User: How can a small binder cover a patch of aromatic and aliphatic side chains while also suiting the acids and arginines around it? The target is the bacterial ribonuclease VapC, and the binder is a 72-residue minibinder.

Target: MTFLLDTNVISEGFRRFPDHNVIDWLDEVPEESTFISAVTVGEVRKGIEKLPLGRRRRNLEVWLVESLVPRFEGRILAVDAAVADLWGRTLAACQANGRPVDPIDTQIGATALCYELTLATRNLADFAPMGVELFNPWGVEA

Starting binder: EEEEDDDEGKVFFENMSEKQILRALMRGTRFWALRLLRKIKKTGDGRKRRRYERTFFRLLRNFFRFRRAYNQ

Predicted starting complex, target first:
């Protein structure tokens, strides 16, 4: 089974008190079976750019450029024409069904659909209208 | 009606101080480095193992960079 990791999953291992279910799952899943979206790289960079110039921003830039991106080299999936086409179809279908979705989240969902990956995320509800296979590594359902 | 705060919480470093960020970076980098070390021990493919080793040493270098910054 192969996974597209949402930003919240990537972030969990860095949080002060990470969820043990998530950490155990990340430790168990094969490295080669995990992917991230190019959109996730953009989300992380956006968060860094919001910080004022200084040591916080500089150290996070080192992490992004020299740790995160190189770790997923060959496993960072672009929003190419095929993904973009599916994104447009998915966004329109969700809107037509009265289930509006965030356009950025829909790019991530469309990536998972296009590559037939399971999307690992905490936010199942944000992606449920898209018809993508979902997995919540936090394990909590309701 | 209200706002605008939940979109901003996707990344771990939101609302962290400099020291908190460096501690988080050391913690996360150690976690991923240890995971790769286990893969290196299990891998029989020389090409795949060398790739894991290169990534492991990059993570190790960055861990010590963050630790030096934390101690400054």

Expert: It needs nonpolar side chains that fit the patch and polar partners for the rim. The starting design, our first template, approaches this mostly helical site with a loop and two helices. Each variant is compared with the template, meaning the best design so far. All structures and binding effects here are model predictions, and experiments could show something different.

User: What does F13L/R27K do to the binder?

Expert: It gives a large predicted loss. In the template, binder loop residue F13 lies against target G47, I48, L51 and L60, while R27 in helix 1 hydrogen-bonds to the backbone of target F14 and R15. The variant has no reliable placement, so neither edit can be singled out, though lysine may be unable to reproduce arginine's spread of hydrogen bonds.

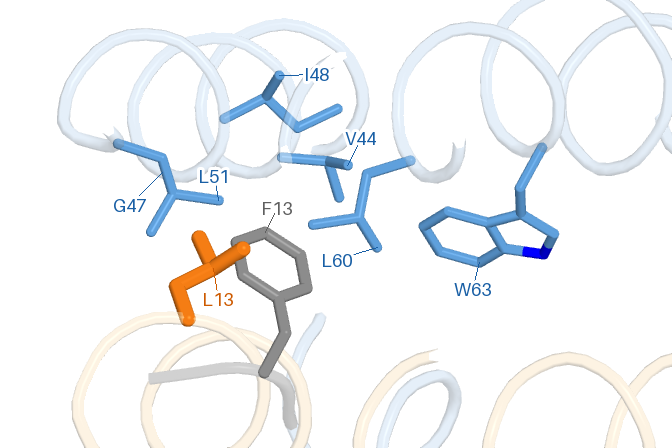
F13L laid onto the template's pose near target G47, I48, L51 and L60, with the old side chain gray, the new one orange and target residues blue. Here and below, any dashes link polar atoms that lie close in one sampled model; the text goes by what most predictions agree on, which may be fewer bonds.

User: And V11N/R38Y/F66M?

Expert: This is predicted to weaken binding greatly. The binder gives up V11's contact with target V44, R38's salt bridge to target D27, and F66's packing against target N59, V62 and W63. The replacements make little contact and the binder shifts. Losses in the loop and both helices probably add up.

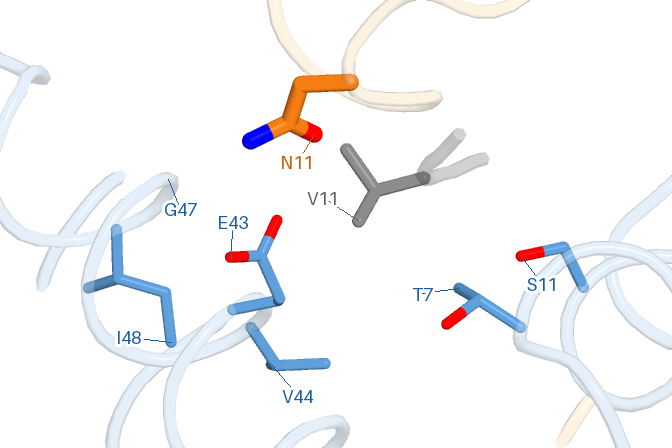
V11N near target S11, E43, V44 and G47.

User: How does F12S/L25E fare?

Expert: The predicted loss is large. Binder F12 in the loop and L25 in helix 1 both cover target F14, L60 and W63, and no dependable pose emerges once they change. Burying a carboxylate in that nonpolar patch is plausibly costly, but the loop edit may contribute too.

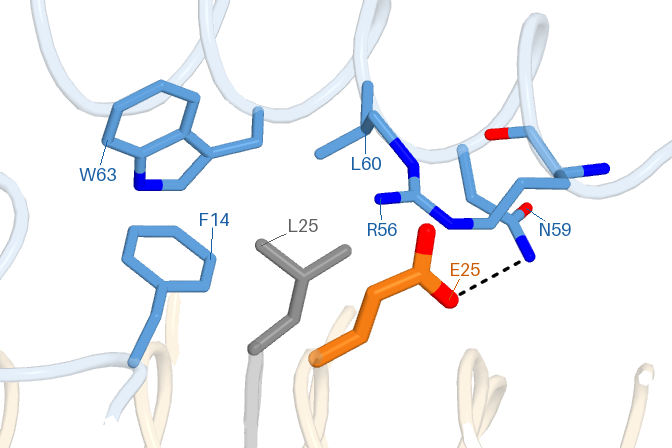
L25E among target F14, N59, L60 and W63.

User: What about L25F/W32E?

Expert: It is predicted to weaken binding sharply, and the bound arrangement becomes uncertain. Binder W32 in helix 1 normally rests on target I10, F14, L68 and R71. Glutamate replaces that broad ring with a small charged group, while phenylalanine adds bulk at binder position 25. Either could disturb the fit.

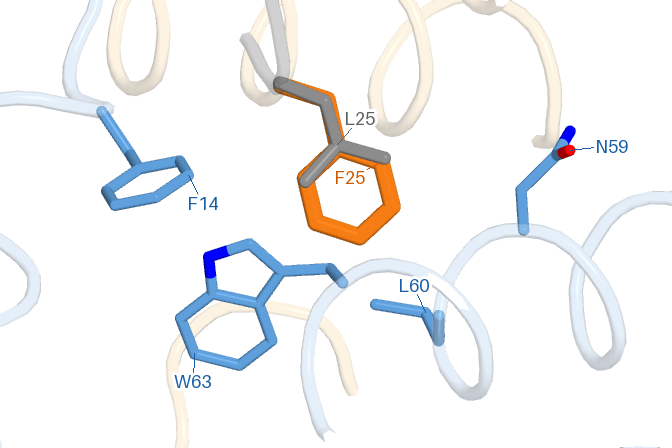
L25F beside target F14, N59, L60 and W63.

User: What happens with A24I/R35Y?

Expert: There is a predicted gain, and both helix 1 edits enter the template. Binder R35 forms a salt bridge with target E31 but sits near the positive target R71. Tyrosine hydrogen-bonds to that same glutamate and keeps contact with target L26, possibly relieving repulsion. Binder I24 touches target F14, as alanine does. The pose also shifts, and the binder's K10 and F12 lose backbone bonds to target S11, so the credit cannot be assigned to one edit.

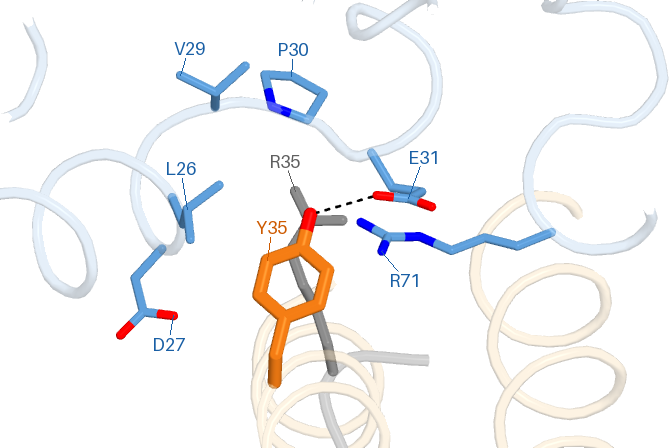
R35Y near target L26, D27, E31 and R71.

User: How does S17T/F31M compare with that template?

Expert: It brings a large predicted loss. Binder F31 in helix 1 nestles among target G13, P18, I23 and L26, whereas methionine meets target D27 in a shifted pose. Binder loop position 17 only grazes target R56 either way, so losing the ring seems the likelier cause.

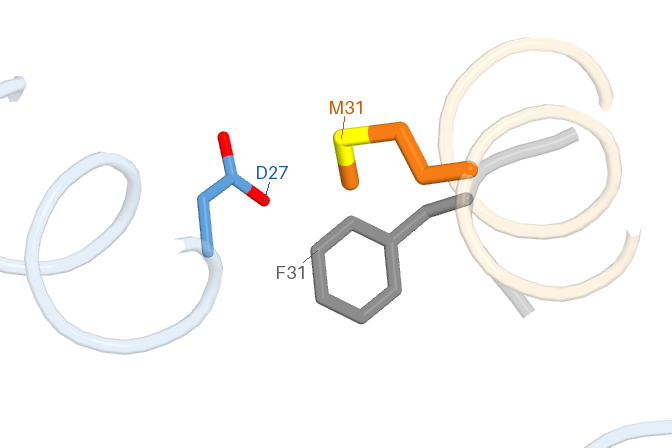
F31M beside target D27, with the old binder laid onto the new pose.

User: And K48Y/A69R?

Expert: Predicted binding is essentially unchanged, so the template stays. In helix 2, binder Y48 leans on target E32 much as lysine does, and binder R69 turns a marginal contact with target N59 into a hydrogen bond. Such a bond at the edge may be worth little because water competes for it.

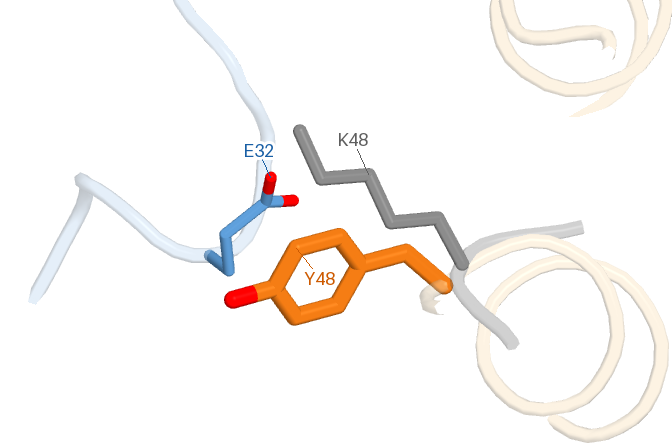
K48Y next to target E32.

User: What comes of E4Y/S17Y/R27M?

Expert: A large predicted loss, with no trustworthy pose. Binder loop residues E4 and S17 have little contact to lose. Binder R27, however, lies along target R15 and R16 and hydrogen-bonds to the backbone of target F14. Methionine cannot donate that bond, which may matter, although the new tyrosines could also interfere.

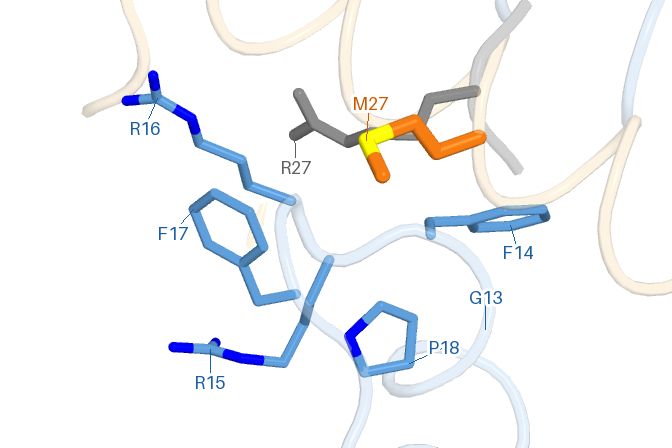
R27M near target F14, R15 and R16.

User: What does D6Q/K39Y do?

Expert: It is predicted to weaken binding. Binder K39 in helix 1 hydrogen-bonds to the backbone of target L26, D27 and V29, where a target helix ends. Tyrosine instead lies on target P30 and E31 and bonds to target E32. Lysine's positive charge probably suits the exposed carbonyls better. The loop edit removes only faint contacts with target F14 and R15.

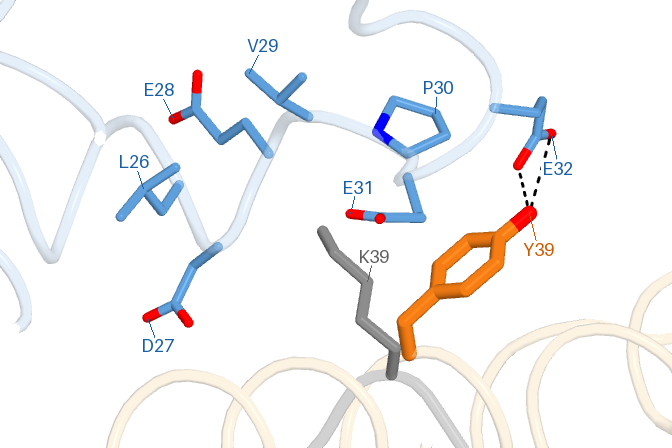
K39Y along the target stretch from L26 to E32.

User: And E2Q/F31L/K39Y?

Expert: Here the predicted loss is large. Binder Y39 touches target E31 without lysine's backbone bonds, and binder L31 finds no lasting contact where phenylalanine reaches target G13, P18, I23 and L26. Binder E2 hardly engages the target to begin with. Emptying the ring's site plausibly compounds the loss of lysine.

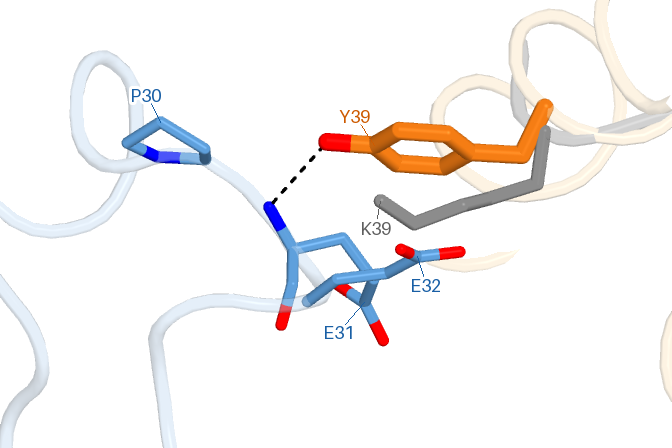
K39Y near target P30, E31 and E32, with the old binder laid onto the new pose.

User: How about E2Y/R38H/K39G?

Expert: This variant is predicted to weaken binding severely and cannot be placed reliably. Besides changing the loosely engaged loop, it removes binder R38, which pairs with target D27, and binder K39, which holds the nearby backbone. Histidine is mostly neutral and glycine can loosen a helix, so both charge pairing and shape may suffer.

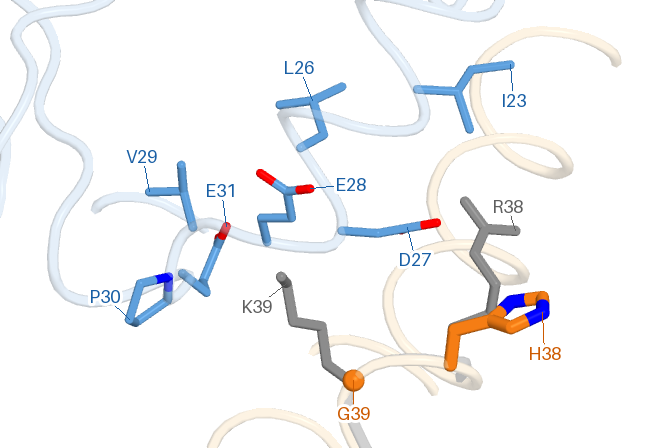
K39G and R38H laid onto the template's pose near target L26, D27 and V29.

User: What is the outcome of F12P/I24A/G28W?

Expert: It is predicted to strengthen binding and becomes the template. Binder G28 in helix 1 only brushes target G13 and F14. Tryptophan spreads across target I10, G13, F14, W63, S67, L68 and R71, with hydrogen bonds to the target backbone at I10 and G13. Filling that space is a likely explanation, though the edit is not isolated. Binder position 12 has no stable contact before or after, and the restored A24 still meets target F14.

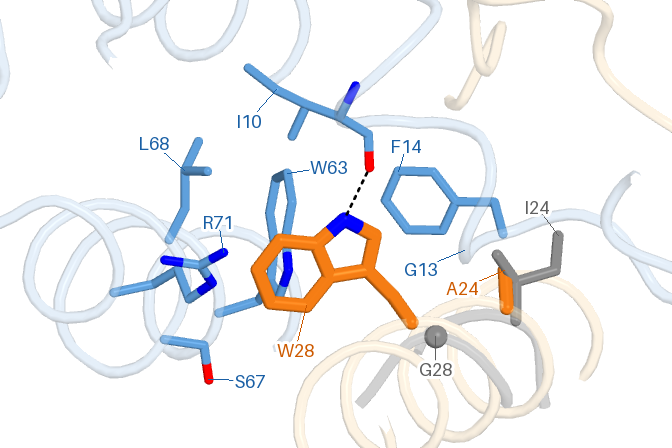
G28W and I24A with target I10, G13, F14, W63 and L68.

User: What about W28Y/F31L/Y35R?

Expert: The result is a large predicted loss, with a shifted pose. Binder Y28 still bonds to the target backbone but no longer reaches target S67, L68 or R71. Binder L31 loses the phenylalanine's packing, and binder R35 returns near target R71, despite forming salt bridges with target D27 and E31. Any of these could contribute.

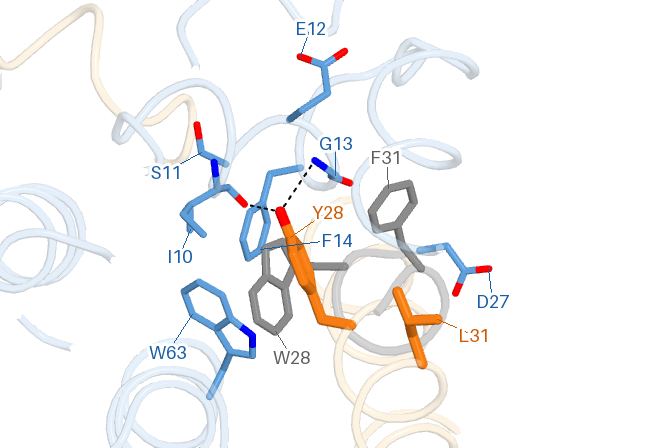
W28Y and F31L near target I10, G13, F14, D27 and W63.

User: And D7E/F66Y?

Expert: That is a predicted loss. Binder F66 in helix 2 sits against target N59, V62 and W63. Tyrosine keeps only the tryptophan contact and adds a hydrogen bond to target S67, which may not repay the lost packing. Binder loop position 7 gives up just a glancing contact with target R15.

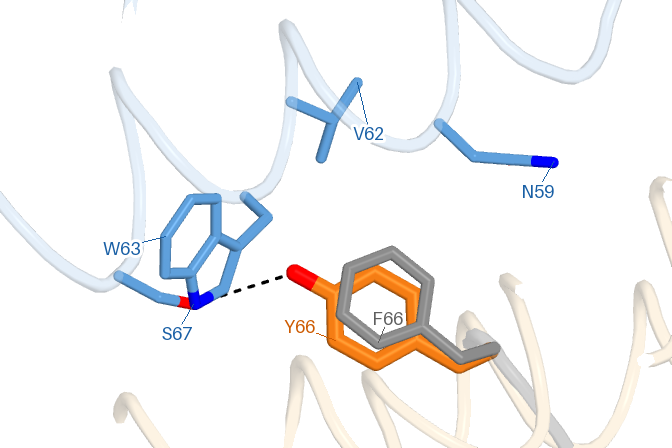
F66Y beside target N59, V62, W63 and S67.

User: How does E8S/F13V/L25F do?

Expert: It is predicted to weaken binding. Binder V13 loses phenylalanine's contacts with target L60 and W63, while binder position 8 stays peripheral. Binder F25 keeps leucine's partners and adds target F14. The larger ring might fit less comfortably, but the contacts do not settle the cause.

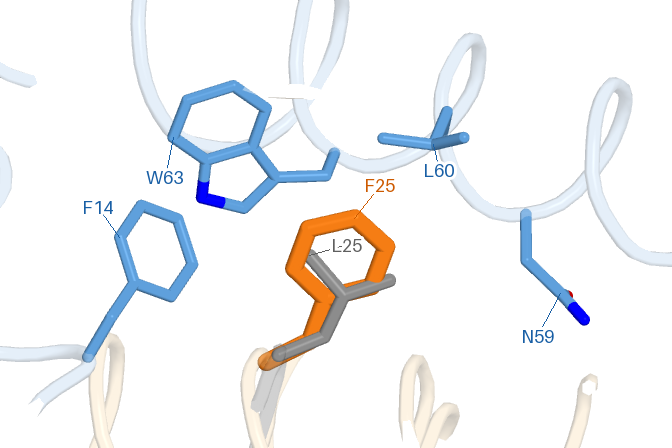
L25F against target F14, N59, L60 and W63.

User: What about F13S/W28F?

Expert: Predicted binding stays about level, and the template is kept. Binder F28 retains target I10, G13, F14 and W63, though it loses the hydrogen bond to I10 and the reach toward target S67, L68 and R71. Binder S13 leaves target L60 and W63, while binder V11 and P12 gain nonpolar contacts that may compensate. Neither original ring appears indispensable in this setting.

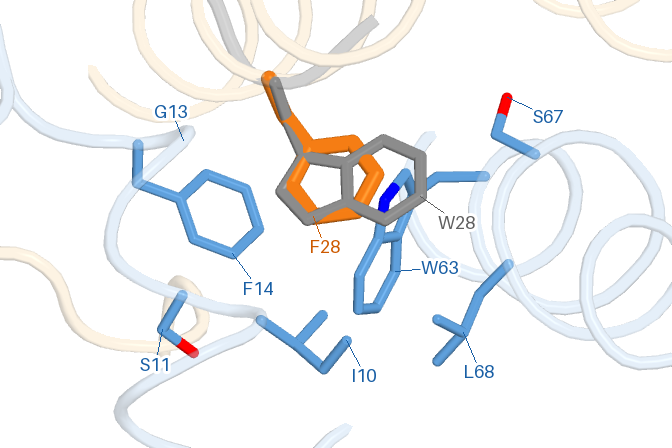
W28F among target I10, G13, F14 and W63.

User: Which design is best overall?

Expert: The template carrying F12P/G28W/R35Y, a large predicted gain over the start, with a confidently modelled interface.

Its sequence: EEEEDDDEGKVPFENMSEKQILRALMRWTRFWALYLLRKIKKTGDGRKRRRYERTFFRLLRNFFRFRRAYNQ

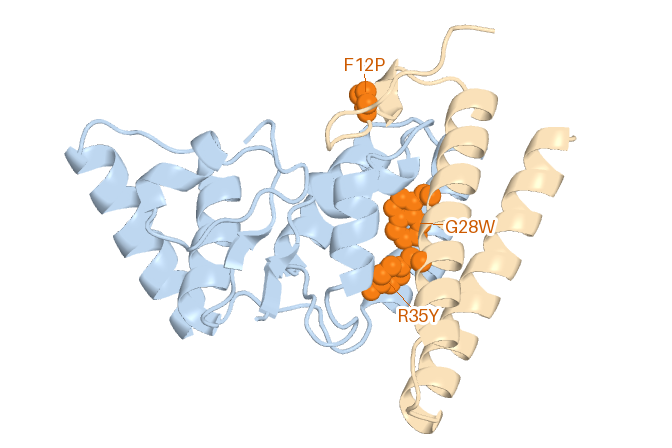
The whole final complex, with the target pale blue, the binder pale orange and side chains that differ from the start as orange spheres.

User: So what does this target want from a binder?

Expert: The predictions favor a nonpolar face on helix 1, although grouped edits make each position's role an inference. Binder L25 covers target L60 and W63, a large aromatic at binder position 28 lies over target I10, G13 and F14, and binder F31 and W32 extend that surface toward target I23 and L26. From helix 2, binder F66 adds a ring against target V62 and W63.

At the rim, they favor binder R27 beside target F14 and R16, a neutral Y35 between target E31 and R71, and positive R38 and K39 facing target D27 and the neighboring backbone. Binder positions 12, 13, 48 and 69 can tolerate change in some settings. The predictions argue against acids at binder positions 25 and 32, aliphatic replacements for F31, substitutions at R27 or F66, and removing the positive charges at 38 and 39.